User: The target is a bacterial putative 2'-deoxynucleoside 5'-phosphate N-hydrolase 1.

Target sequence: MVYLIKVSAQWQSFIPFYYICTGDLYQSNMKKIYFAGSIRGGREDANLYKQIIEYIQRSHKVLTEHIGNRSLSTTSKGREADEKIYLQDTEWLRGCDLVIAECTSPSLGVGYELAYAERHHKPCFILYDKSRTHLSAMLTGNKYYHIFAYERPEEVFDILDKILGNTSTDALSNNHRQTT

Starting nanobody, numbered sequentially: QVQLVETGGGLVQAGGSLRLSCAASGRPINLLLMAWFRQAPGTEREFVALITILDKTNYADSVKGRFVISRDNDKNMAYLQMNSLKSEDTAIYYCGASNFNPGGVRGSASDIDYWGQGTQVTVSS

The predicted pose of the binder on its target:
Amino acid sequence: MVYLIKVSAQWQSFIPFYYICTGDLYQSNMKKIYFAGSIRGGREDANLYKQIIEYIQRSHKVLTEHIGNRSLSTTSKGREADEKIYLQDTEWLRGCDLVIAECTSPSLGVGYELAYAERHHKPCFILYDKSRTHLSAMLTGNKYYHIFAYERPEEVFDILDKILGNTSTDALSNNHRQTT
Amino acid sequence: QVQLVETGGGLVQAGGSLRLSCAASGRPINLLLMAWFRQAPGTEREFVALITILDKTNYADSVKGRFVISRDNDKNMAYLQMNSLKSEDTAIYYCGASNFNPGGVRGSASDIDYWGQGTQVTVSS
């Protein structure tokens, strides 16, 4: 049982390391990323979230890929529907390899998700636009969180590369073999 | 506080293999970058290998292809499999950990937040 599970995990991470020039040998490890962002933010937030999710999806699985879409919470139909969302999201939080949260637009839900992830010992990385907001002391005062302030949108992808451990070579390899 | 305890060092013939283990306590290692460094007499600690929280690895050129770093998050252990050992691999090997390493491919000793006490590896000719 345990060996079969480990073989399955190794099989998904067995996409070989490869050299950009040849495409034969490359390092690949597919991880499960929980992306958190305000679903009640404006249109600019949703566009950024979509770009972040698509960038991560070049090399990893994003459990919360729907966050980049339009307002999903406007269709919530009461406590039973809310419970289904809570159970799904907390299952994803318990099962993820790390959390990436975009916190420019304040969100009680994102704050809860970060605390839940910390309780379950998940690595947590926070991005925010320092020209638009100041984060709560409940985030900036907690040394558990790795916090990245940005002010230009192009900085976001450099920050993602740091979080994901990408290099220039890794980024080219992770671009879905577009460069090979 | 994170504590790291290395085991598995010893005397081995050139061409042989050895596996070092690093037991971590105080914090789950899935939150940590794990690394191995080594120090021969009269030298500074030199980088050997690292593994990130996303299991990306990097190796010093002198060990690439011979050494393999790995981790077991369930056991809170990191490992260094050392194959095709040479006399120049003789050193004290240190397990190191960092709370965050932003995807750096260079392992600098200054980036390490926690150190083990080291284990001696001696490769006889």

Reply: Every structure and binding effect here is a model's prediction, with no experiment behind it.

User: What does R27L/D55K do? Binder R27 in CDR1 grazes target Y144, while D55 in CDR2 forms a salt bridge with target K31.

Reply: Predicted affinity falls sharply, and the candidate has no reliable pose. Putting lysine opposite target K31 probably turns attraction into repulsion, though R27L may contribute. The starting design remains the parent.

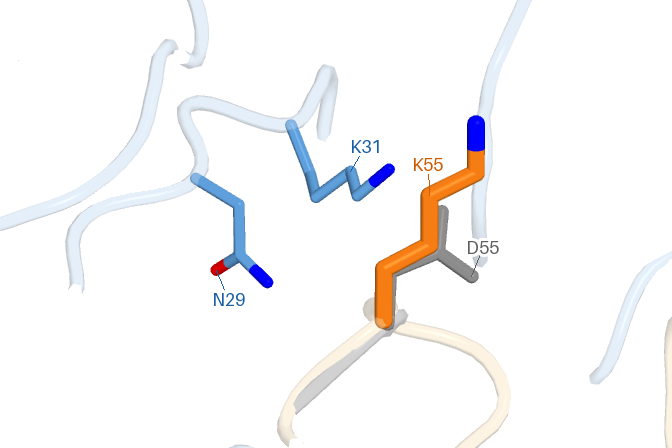
D55K near target N29 and K31, overlaid on the parent's pose, with the old side chain gray, the new one orange and target residues blue. Each close-up shows one of several predicted models, with close polar atoms joined by dashes; the text goes by what most predictions agree on, which may be fewer bonds.

User: And L31M/L54H? Binder L31 lies against target K122, P123 and Y144, and binder L54 against target K31, L98 and L164.

Reply: This is a large predicted loss, with no convincing placement on the target. Polar histidine may suit the two target leucines poorly, but its effect cannot be separated from that of L31M.

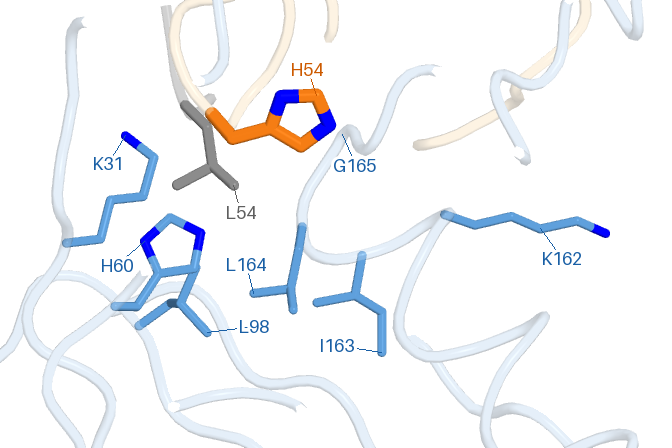
L54H among target residues including K31, L98 and L164.

User: In CDR3, F100 rests on target F125, H146 and F148. How does F100Y fare?

Reply: Predicted binding is essentially unchanged, so the parent stays. Tyrosine keeps target F125, bonds through its backbone to H146, and hydrogen-bonds to the backbone of K162 and I163. Binder P102 also reaches target I163. These additions may merely offset reduced aromatic packing.

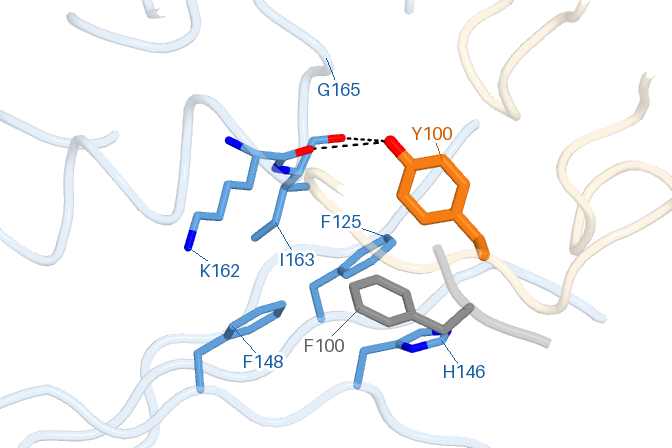
F100Y with target F125, H146, F148, K162 and I163.

User: What about L31Y/F100M, changing both the leucine beside target P123 and Y144 and the ring on that aromatic patch?

Reply: It underperforms badly in silico, and no dependable pose emerges. Tyrosine could crowd position 31, or flexible methionine could be a poor replacement for a flat ring.

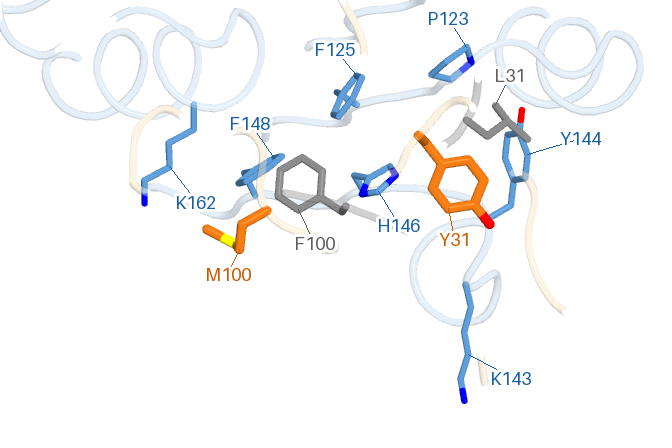
L31Y/F100M with target P123, F125, Y144, H146 and F148.

User: Binder P102 contacts target K162. What happens with P102V?

Reply: Predicted affinity holds about level, and the substitution is not kept. Valine finds no lasting partner, suggesting that the proline's contact is dispensable.

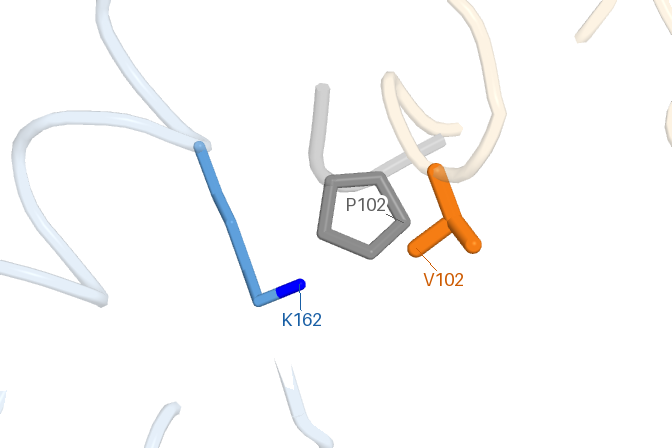
P102V beside target K162.

User: And P102T, at that same contact with target K162?

Reply: That is expected to reduce affinity. Threonine only brushes K162, and the nanobody repositions. Binder N99 and N101 gain hydrogen bonds to target H146 and I163, but binder F100 leaves target F125. Since valine is tolerated, the lost aromatic packing seems a likelier cause than the missing proline.

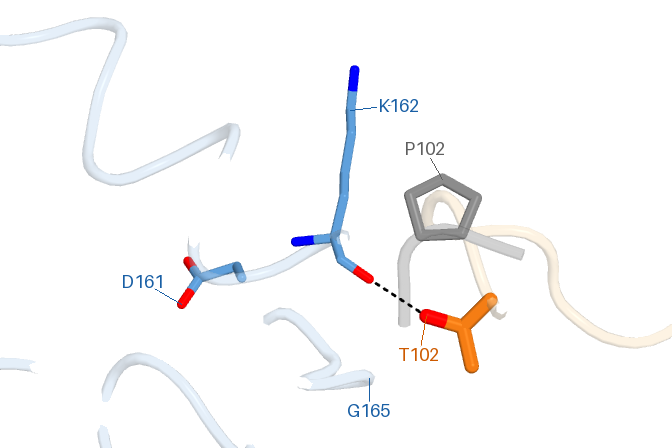
P102T near target D161, K162 and G165, with the parent overlaid on the new pose.

User: Binder G103 shares a backbone-to-backbone hydrogen bond with target K162. What does G103N do?

Reply: Predicted binding is improved, and this candidate becomes the parent. The pose changes, asparagine has no stable target contact, and binder P102 lets go of target K162. The contacts do not explain the gain, although replacing flexible glycine may favor a different loop shape.

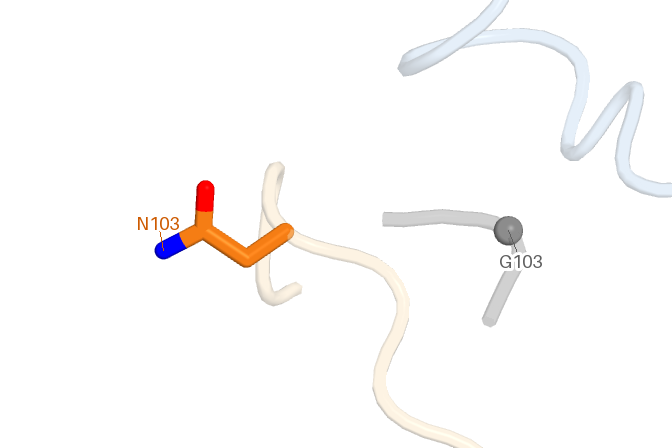
G103N, with the previous parent overlaid on the new pose.

User: How about I112Y? This CDR3 isoleucine has no regular contact with the target.

Reply: The candidate underperforms the G103N parent in silico. Tyrosine finds no partner either, yet the nanobody moves, so the larger ring may act indirectly through the loop.

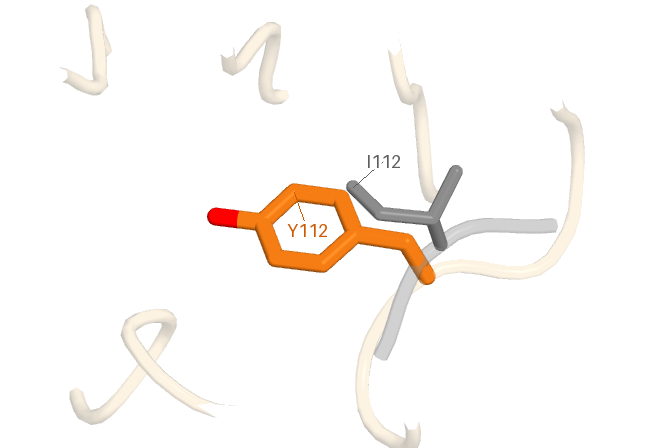
I112Y, with no target residue close enough to show.

User: Binder F100 now touches target F125, H146, F148, K162 and I163, while binder N101 has no consistent contact. What comes of F100Y/N101G?

Reply: Predicted affinity drops steeply. In the altered pose, binder Y100 retains only target K162, and binder P28 loses target H121. New hydrogen bonds from binder R27, L31 and P102 do not compensate. F100Y alone is neutral in the starting design, so glycine may be loosening the loop that positions the ring, though this parent also carries G103N.

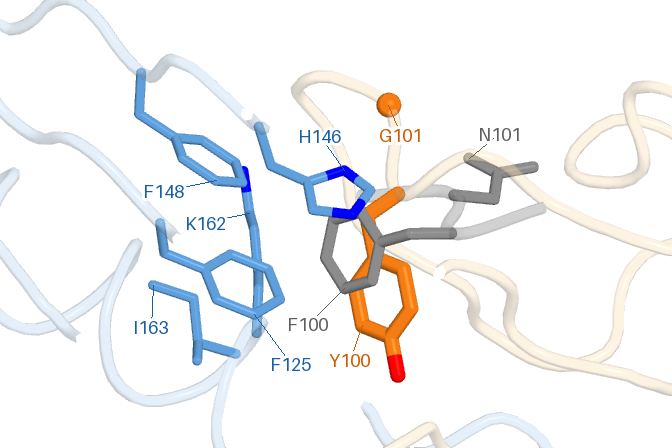
F100Y/N101G with target F125, H146, F148, K162 and I163.

User: What about L33F, at a CDR1 position without a steady partner on the target?

Reply: Predicted binding is reduced. Phenylalanine adds no lasting contact, and the pose moves. Its bulk might disturb neighboring loops, but the contacts leave the cause open.

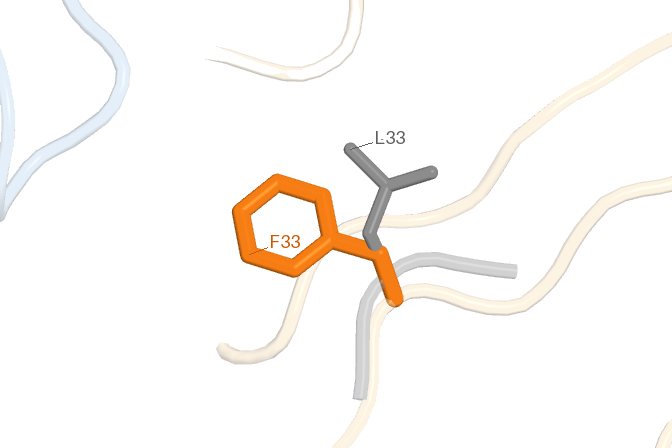
L33F, with no target residue near enough to draw.

User: And S98D/F100Y? Binder S98 makes no persistent contact, while F100 covers the target's aromatic patch plus K162 and I163.

Reply: The pair outperforms the parent in silico and is carried forward. Binder D98 stays off the target, and Y100 sits against target F125, H146 and K162. As the pose adjusts, the backbones of binder L31 and N99 bond to target H146, and binder R27 bonds to the backbone of target K143. Binder P28 leaves target H121. Gaining hydrogen bonds while keeping the ring on the patch may explain the result, though S98D is never examined alone.

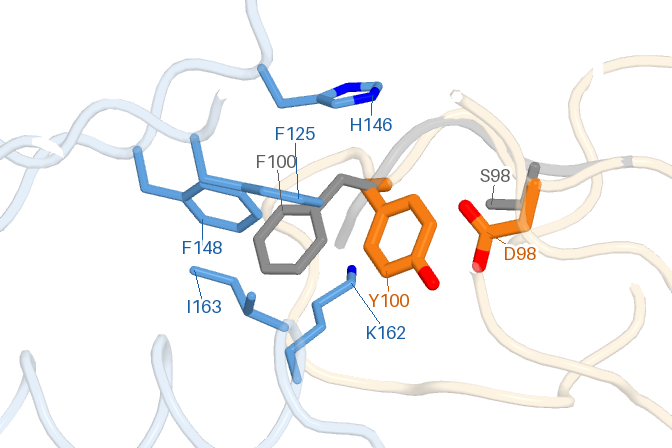
S98D/F100Y with target F125, H146, F148, K162 and I163, the previous parent overlaid on the new pose.

User: What does Y100H do to that tyrosine's hold on target F125, H146 and K162?

Reply: It brings a predicted loss. Histidine makes only a backbone hydrogen bond to target H146. The shifted binder gains packing through P28, L31 and P102 but loses the hydrogen bonds from R27, L31 and N99. A smaller, more polar ring probably covers the patch less well.

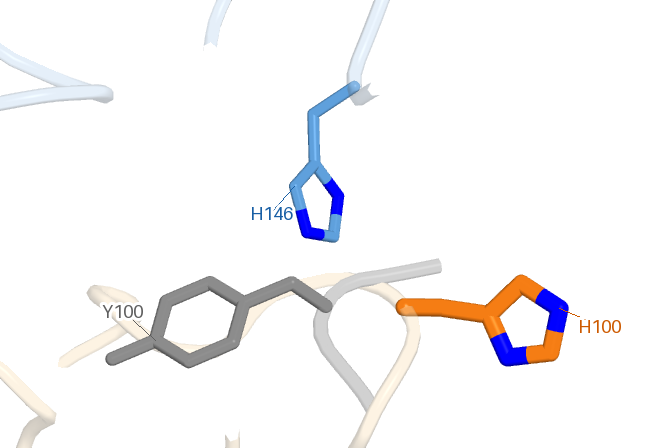
Y100H beside target H146, with the parent overlaid on the new pose.

User: Binder P102 now leans on target F148, and binder D111 has no stable contact. How does P102K/D111A compare?

Reply: Predicted affinity rises, making this the new parent. Neither new residue engages the target steadily. Instead the nanobody resettles: its R27 bonds to the backbone of target Y144, its N58 bonds to target T169, and its V105 meets target L172, while its N101 loses a backbone bond to target K162. The benefit looks indirect and cannot be assigned to either substitution.

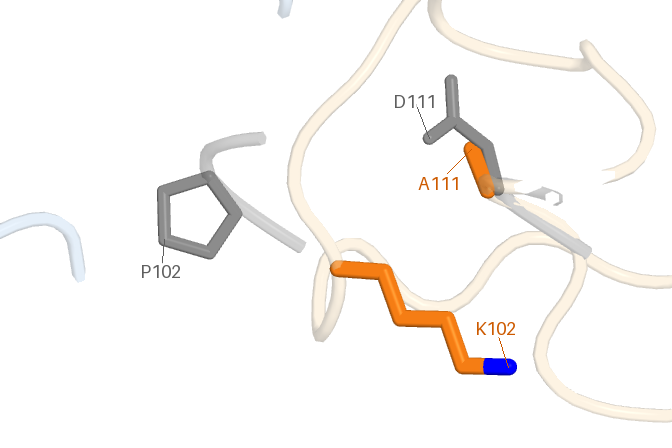
P102K/D111A, with the previous parent overlaid on the new pose.

User: What about R27N/S108G? Binder R27 bonds to the backbone of target K143 and Y144, and binder S108 skims target L172 and N175.

Reply: This is expected to reduce affinity greatly. The pose changes, binder N27 has no lasting contact, and G108 only grazes target L172. Asparagine is probably too short to replace arginine's bonds, although glycine may also unsettle CDR3.

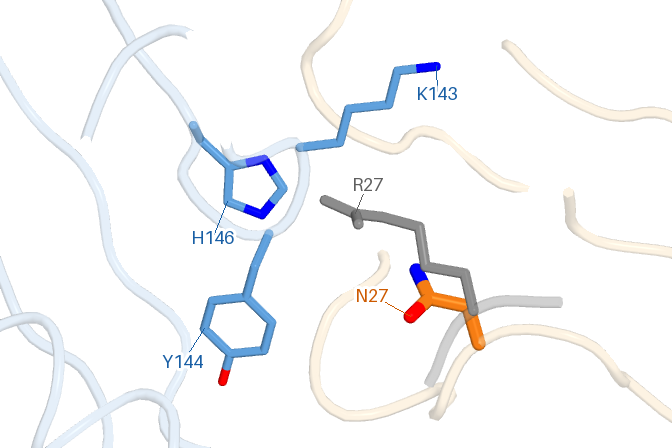
R27N with target K143, Y144 and H146.

User: And I53N/Y100T? Binder I53 sits against target P123 and F125, and binder Y100 against target F125, H146 and F148.

Reply: The predicted loss is large, leaving no trustworthy pose. Both substitutions remove nonpolar surface around target F125, which plausibly undermines the center of the interface.

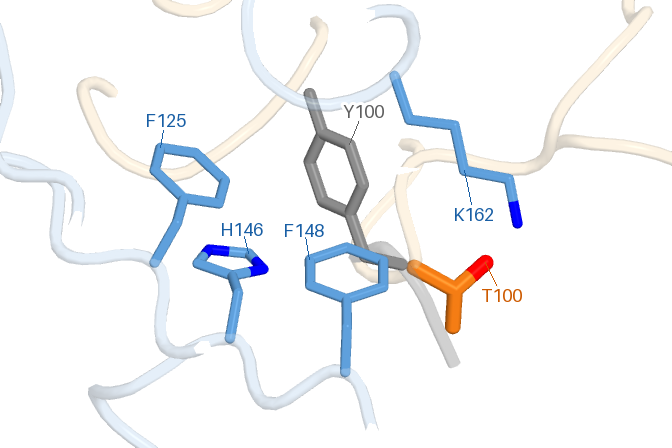
Y100T with target F125, H146, F148 and K162.

User: Which design comes out best overall?

Reply: The one carrying S98D/F100Y/P102K/G103N/D111A, which far outperforms the start in silico and has a confidently modelled interface.

Its sequence: QVQLVETGGGLVQAGGSLRLSCAASGRPINLLLMAWFRQAPGTEREFVALITILDKTNYADSVKGRFVISRDNDKNMAYLQMNSLKSEDTAIYYCGADNYNKNGVRGSASAIDYWGQGTQVTVSS

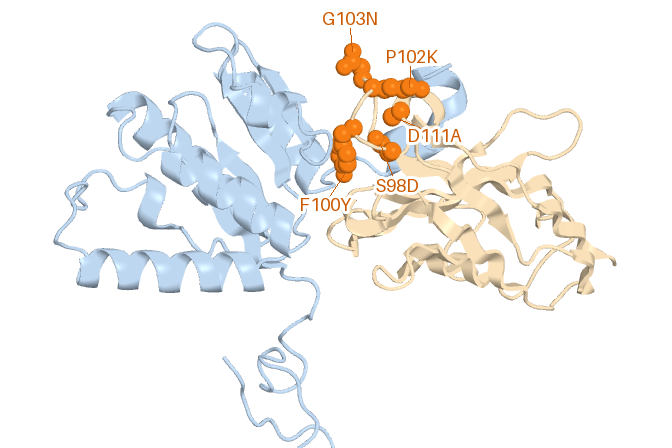
The final complex, with the target pale blue, the binder pale orange and side chains that differ from the start as orange spheres.

User: What does this target want from a binder?

Reply: The predictions favor a nonpolar center. That means phenylalanine or tyrosine at binder position 100 against target F125, H146 and F148, with aliphatic side chains nearby: binder L31 on target P123 and Y144, binder I53 on target P123 and F125, and binder L54 on target I33, L98 and L164. In the final model, binder F47, L50 and V105 also gather around target L172.

Around that center, they favor a long hydrogen-bond donor at binder position 27, an acid at 55 facing target K31, and backbone bonds from binder L31 and N99 to target H146. The side-chain preferences at 27, 31, 53, 54 and 55 rest on paired substitutions, so each is tentative.

They also favor the CDR3 combination of D98, K102, N103 and A111, which may shape the loop without steadily touching the target. They argue against smaller polar residues at 100, polar replacements at 53 or 54, positive charge at 55, glycine at 101 alongside Y100, and bulky rings at 33 or 112.